# Nanobody substitutions against a DUF3168 domain-containing protein

The target was a DUF3168 domain-containing protein from Reyranella sp.

Target sequence: MAEFVPNQLTVRERALAALEQVIRTQPVGDYGFAWDLVVRAPLRDWAYRKQRSLGIFDGRETKRDLHMVRECSLTVALEIKLVVQSSAQPSSEMNAYFGAVQRRLAEDPTLGGLVIDLVETSNDSDVEDENQRHVAGVILYTMKYRHSIKDPRRIV

Starting nanobody, numbered sequentially along the chain: QVQLQESGGGLVQAGGSLRLSCAASGSSISGYIVGWYRQAPGKEREFVAAIGSRGNTSYADSVKGRFTISRDNAKNTVYLQMNSLKPEDTAVYYCAVFDWRRDLEFYWGQGTQVTVSS

All structures and binding outcomes here came from computational predictions of the complex, not from measurement.

## Mutant 1: G52A+N56R

This CDR2 pair was predicted to weaken binding relative to the starting design, which remained the incumbent (the best design so far). Binder G52 had grazed target N123 and D124, while N56 hydrogen-bonded to N123, including its backbone. The mutant had no reliable pose, so its contacts were unknown, but the longer, charged arginine may have fitted poorly in place of the amide.

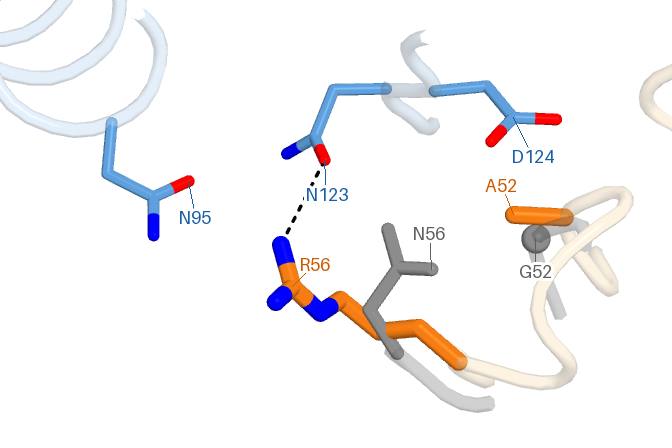
N56R and G52A near target N95, N123 and D124, with old side chains gray, new ones orange and target residues blue. These views use one predicted model apiece and draw its polar contacts as dashes; the text goes by what most predictions agree on, which may be fewer bonds.

## Mutant 2: S53T+F98Y

Predicted binding weakened sharply, and the incumbent stayed. Binder S53 in CDR2 had hydrogen-bonded to target D124 through both backbone and side chain, and F98 in CDR3 had rested against target L140. With no dependable pose, the cause was uncertain: threonine's methyl could have crowded those bonds, or tyrosine's hydroxyl could have disturbed a nonpolar contact.

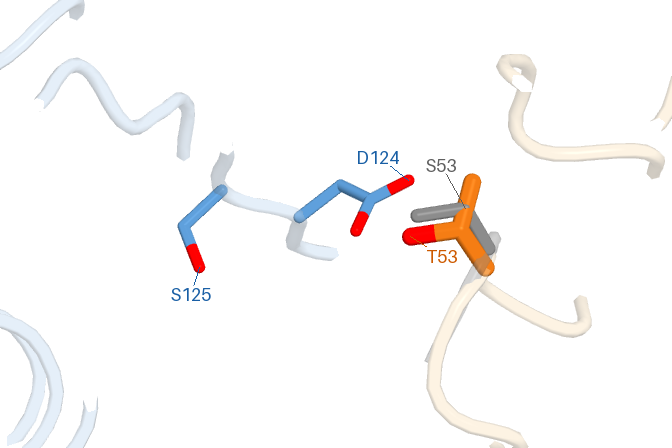
S53T overlaid on the incumbent's pose, beside target D124 and S125.

## Mutant 3: S53L+S58R+R101I

These substitutions were predicted to weaken binding greatly and were dropped. Leucine lacked the hydroxyl that binder S53 offered target D124, and isoleucine could not reproduce the salt bridge from R101 in CDR3 to target D126. Arginine also replaced the CDR2 serine bonded to the target's T121 backbone. Any of these changes could explain why no convincing pose emerged.

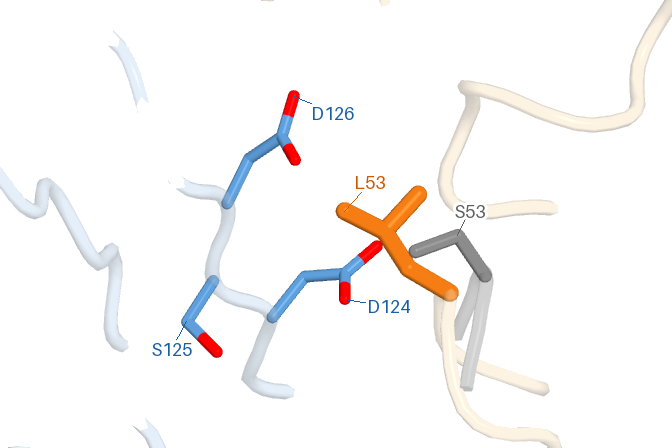
S53L laid onto the incumbent's pose, with target D124, S125 and D126.

## Mutant 4: A50G+G52R

A large predicted weakening of binding left the incumbent in place. Both CDR2 residues had made only light contact, A50 with target T121 and S122, and G52 with target N123 and D124. The mutant could not be placed reliably, perhaps because arginine needed more room than this close approach allowed.

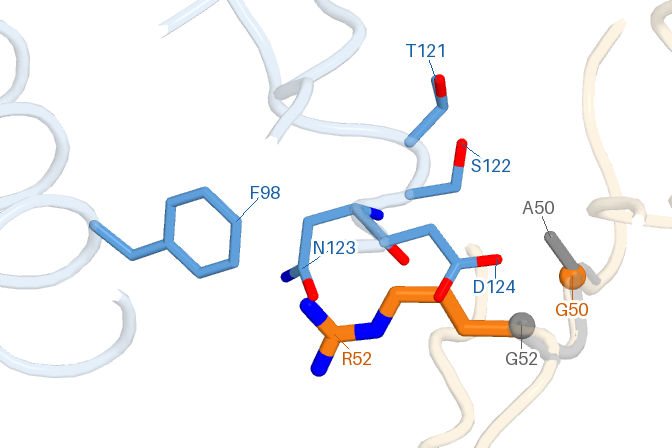
G52R and A50G overlaid on the incumbent's pose, near target F98 and T121 through D124.

## Mutant 5: W100F+R101K+R102Q

This CDR3 mutant was predicted to weaken binding and was set aside, its pose uncertain. Binder W100 had covered target D124 to D126 and A136 to V138, a surface that phenylalanine's smaller ring might not span. Lysine kept R101's charge but lacked the guanidinium group that had paired with target D126. Binder R102 had merely brushed target R44.

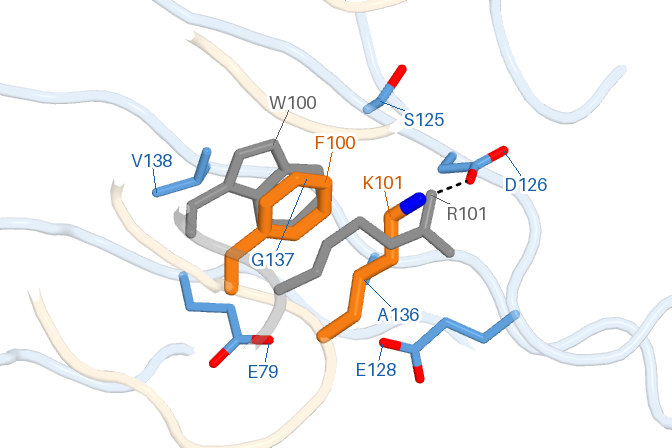
W100F and R101K near target S125, D126, E128 and A136 through V138.

## Mutant 6: A50L+D103L+E105L

The three leucines were predicted to weaken binding severely, so the incumbent stood. Binder A50 had grazed target T121 and S122; in CDR3, E105 had grazed target R60, and D103 had no steady partner. These sparse contacts did not explain the result, and the mutant offered no trustworthy pose.

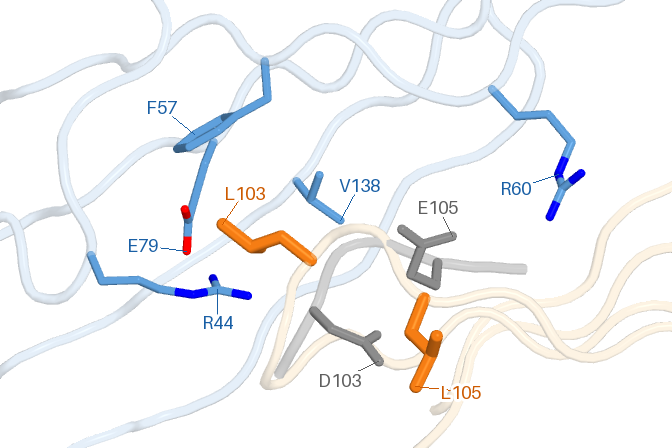
E105L and D103L laid onto the incumbent's pose, near target R44, F57, R60 and E79.

## Mutant 7: Y32K+D103V

Predicted binding was essentially unchanged, and the incumbent was retained. In CDR1, K32 only brushed target D124, as the tyrosine had, and its positive charge yielded no salt bridge. Binder position 103 still had no steady contact. Both positions appeared peripheral.

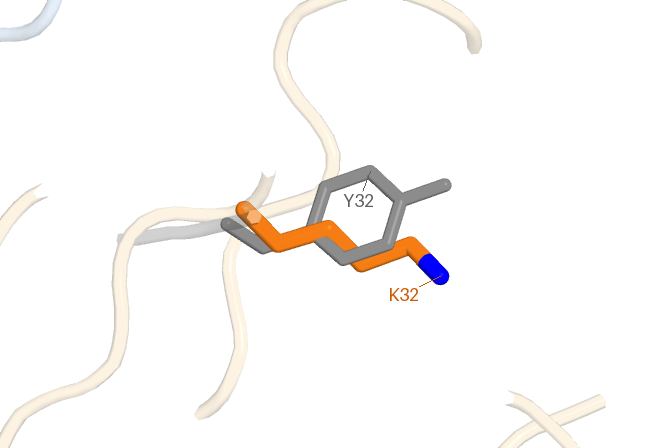
Y32K, with no target residue close enough to be drawn.

## Mutant 8: S58W+W100L+L104G

This mutant was predicted to weaken binding greatly and was discarded without a reliable pose. Leucine offered much less surface than binder W100 had spread over the target, and glycine removed the CDR3 side chain that met target F57. Tryptophan, meanwhile, put bulk where binder S58 had bonded to the target's T121 backbone. Lost packing and crowding were both plausible causes.

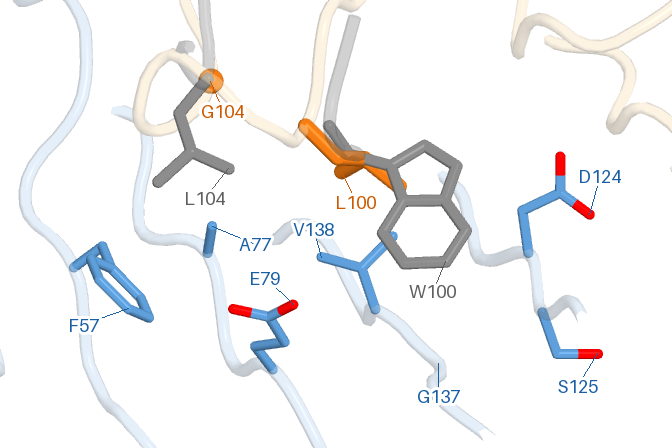
W100L and L104G overlaid on the incumbent's pose, near target F57, A77, D124, S125, G137 and V138.

## Mutant 9: G52L+L104S

Binding was predicted to weaken steeply, and the incumbent held. No credible pose was found. Small, polar serine probably could not replace binder L104's hydrophobic contact with target F57, while leucine at 52 brought nonpolar bulk beside the target's polar N123 and D124.

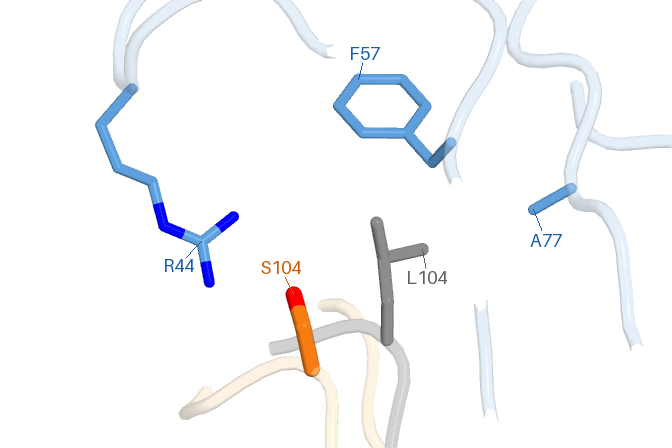
L104S laid onto the incumbent's pose, beside target R44, F57 and A77.

## Mutant 10: S58R+D103Y+F106M

The combination was predicted to weaken binding and was not kept. Arginine may have been too long to preserve binder S58's bond to the target's T121 backbone, and flexible methionine replaced the CDR3 ring lying against target T75. Binder D103 had no steady contact to lose. The pose was too uncertain to distinguish these effects.

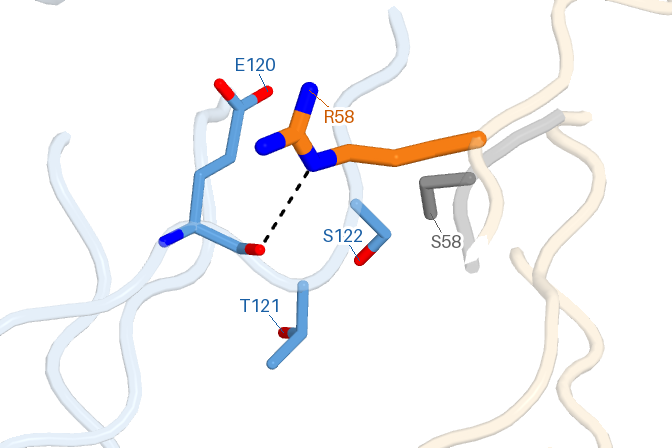
S58R beside target E120, T121 and S122.

## Mutant 11: G31H+G52N+L104F

These substitutions were predicted to strengthen binding, and the mutant became the incumbent. Binder F104 kept leucine's contact with target F57 and also reached A77 and E79, consistent with a broader ring filling more surface. Where glycine had made only glancing contact, binder N52 hydrogen-bonded to the target's N123 backbone and lay against D124. H31 in CDR1 merely grazed target D124, as before.

Elsewhere, binder N56 lost its bonds to target N123, and framework W108 gained contact with target R60. The improvement could not be assigned to any single substitution.

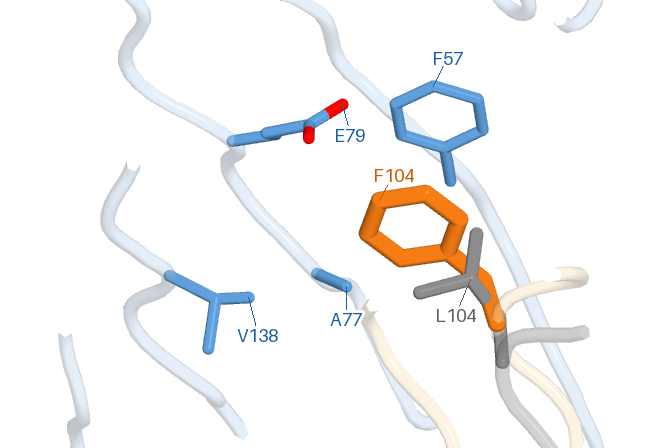
L104F among target F57, A77, E79 and V138.

## Mutant 12: R54Y+R101G+F106M

A large weakening of binding was predicted, so mutant 11 remained the incumbent. Glycine eliminated binder R101's salt bridge to target D126, and tyrosine removed another positive charge, in CDR2, that had hovered by target D124 to D126. Methionine again replaced the ring on target T75. Without a dependable pose, lost charge complementarity was only a plausible explanation.

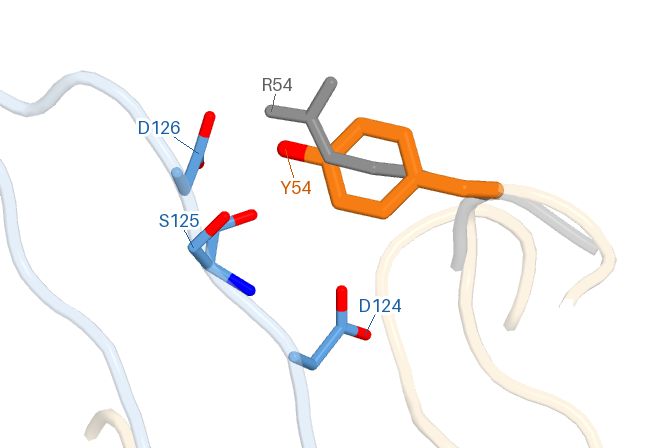
R54Y overlaid on the incumbent's pose, near target D124, S125 and D126.

## Mutant 13: R54K+S58N

This CDR2 pair was predicted to strengthen binding and was carried forward as the incumbent. Where arginine had only skimmed the target, binder K54 formed a salt bridge with D124 and hydrogen bonds to S125, including its backbone. Binder N58 kept the bond to the target's T121 backbone, added one to the E120 backbone and nestled against T121. Lysine's compact charged tip and asparagine's short amide apparently suited this polar stretch, though neither was tested alone.

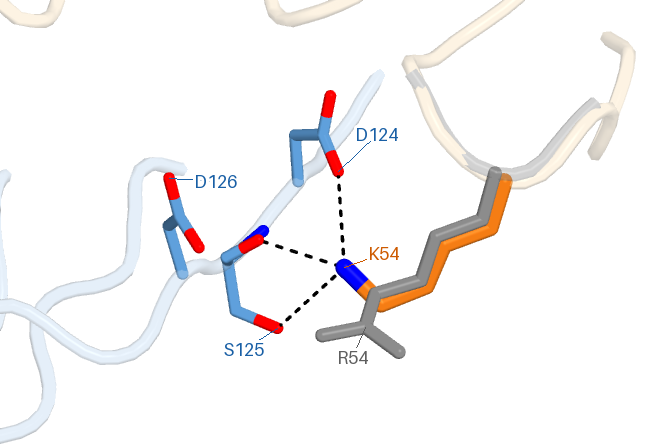
R54K beside target D124, S125 and D126.

## Mutant 14: F98R+F106Y

Predicted binding weakened drastically, and mutant 13 stayed the incumbent. Binder F98 had lain against target A77 and L140, nonpolar neighbors that would poorly accommodate arginine's charge. Tyrosine added a hydroxyl to the ring that had met target T75. The charge seemed the likelier cause, but no reliable pose was available to support this.

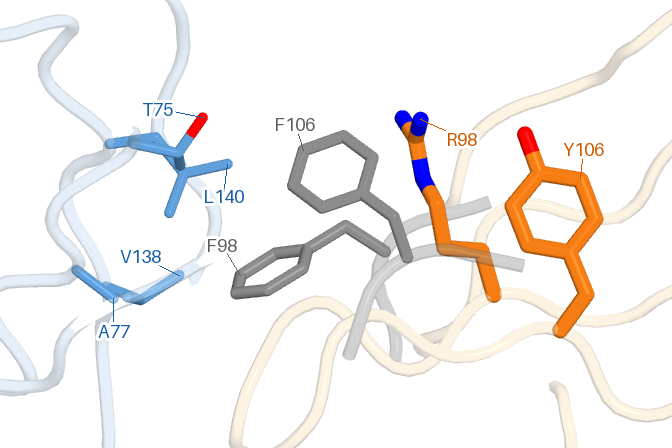
F98R and F106Y near target T75, A77, V138 and L140.

## Mutant 15: V34G+F106W

The pair was predicted to strengthen binding, making this mutant the incumbent. Binder W106 retained the contact with target T75 and extended to L140, plausibly because the larger indole covered more nonpolar surface. Position 34 in CDR1 had no steady target contact before or after, although an indirect effect on loop shape remained possible.

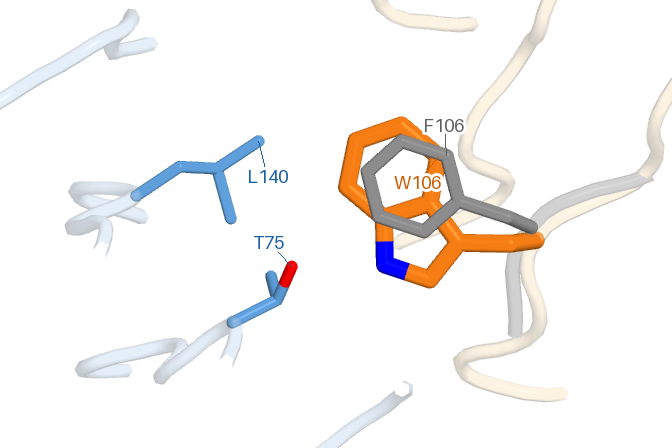
F106W against target T75 and L140.

## Mutant 16: N52Y+S53K+R102Y

This mutant was predicted to weaken binding severely and was rejected. Much larger side chains replaced binder N52 and S53, which had hydrogen-bonded to target N123 and D124, while R102 had only brushed target R44. No convincing pose emerged. Lysine's charge might seem suited to D124, but close fit probably mattered more here.

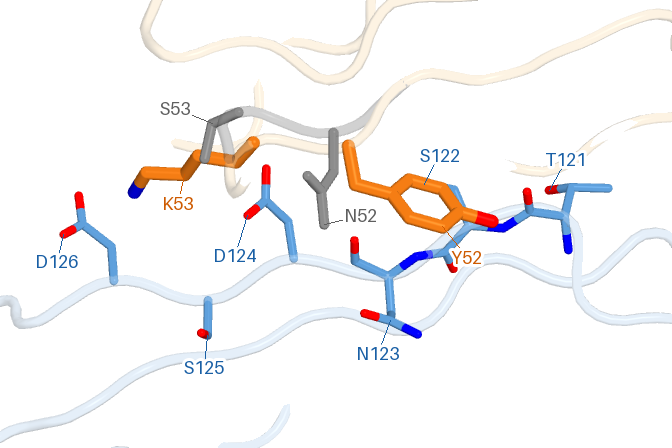
N52Y and S53K laid onto the incumbent's pose, along target T121 through D126.

## Mutant 17: H31G+G55D

Predicted binding stayed about the same, and mutant 15 remained the incumbent. Binder position 31 grazed target D124 with either residue, and position 55 in CDR2 had no steady contact before or after. The return to glycine suggested that H31 had contributed little, unless G55D masked its loss.

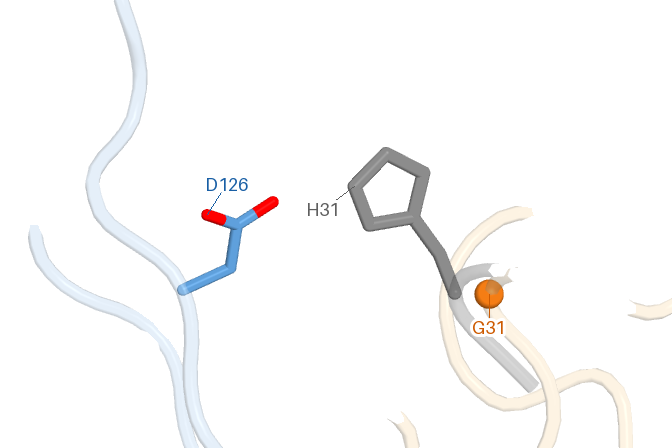
H31G near target D126.

## The final design

Mutant 15 was best overall, carrying G31H+V34G+G52N+R54K+S58N+L104F+F106W. It was predicted to bind far more strongly than the start, with moderate confidence in the modelled interface.

Final sequence: QVQLQESGGGLVQAGGSLRLSCAASGSSISHYIGGWYRQAPGKEREFVAAINSKGNTNYADSVKGRFTISRDNAKNTVYLQMNSLKPEDTAVYYCAVFDWRRDFEWYWGQGTQVTVSS

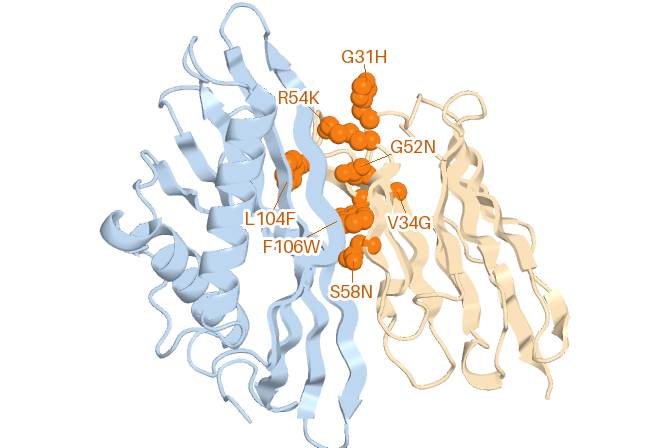
The final complex, with the target pale blue, the binder pale orange and side chains differing from the start as orange spheres.

## What the target wanted from a binder

Along target E120 to E128, the predictions favored compact hydrogen-bonding residues, namely binder N52, S53 and N58. They also favored positive charges that reached the target's acids: K54 paired with D124, and R101 with D126 and E128.

On the adjoining surface, they favored aromatic CDR3 side chains. Binder W100 spanned target D124 to D126 and A136 to V138, F98 met A77 and L140, F104 covered R44, F57, A77 and E79, and W106 lay on T75 and L140. Binder I33, E44, F47 and W108 added contacts, including E44's salt bridge to target K144, but were never varied.

The predictions disfavored mutants with bulky residues at binder positions 52, 53 or 58, smaller ones at 100 or 104, a charge or hydroxyl at 98, methionine or tyrosine at 106, or any tested replacement of R101. Positions 31, 32, 55 and 103 appeared more tolerant. Because every mutant combined substitutions, these preferences for individual positions remained inferences.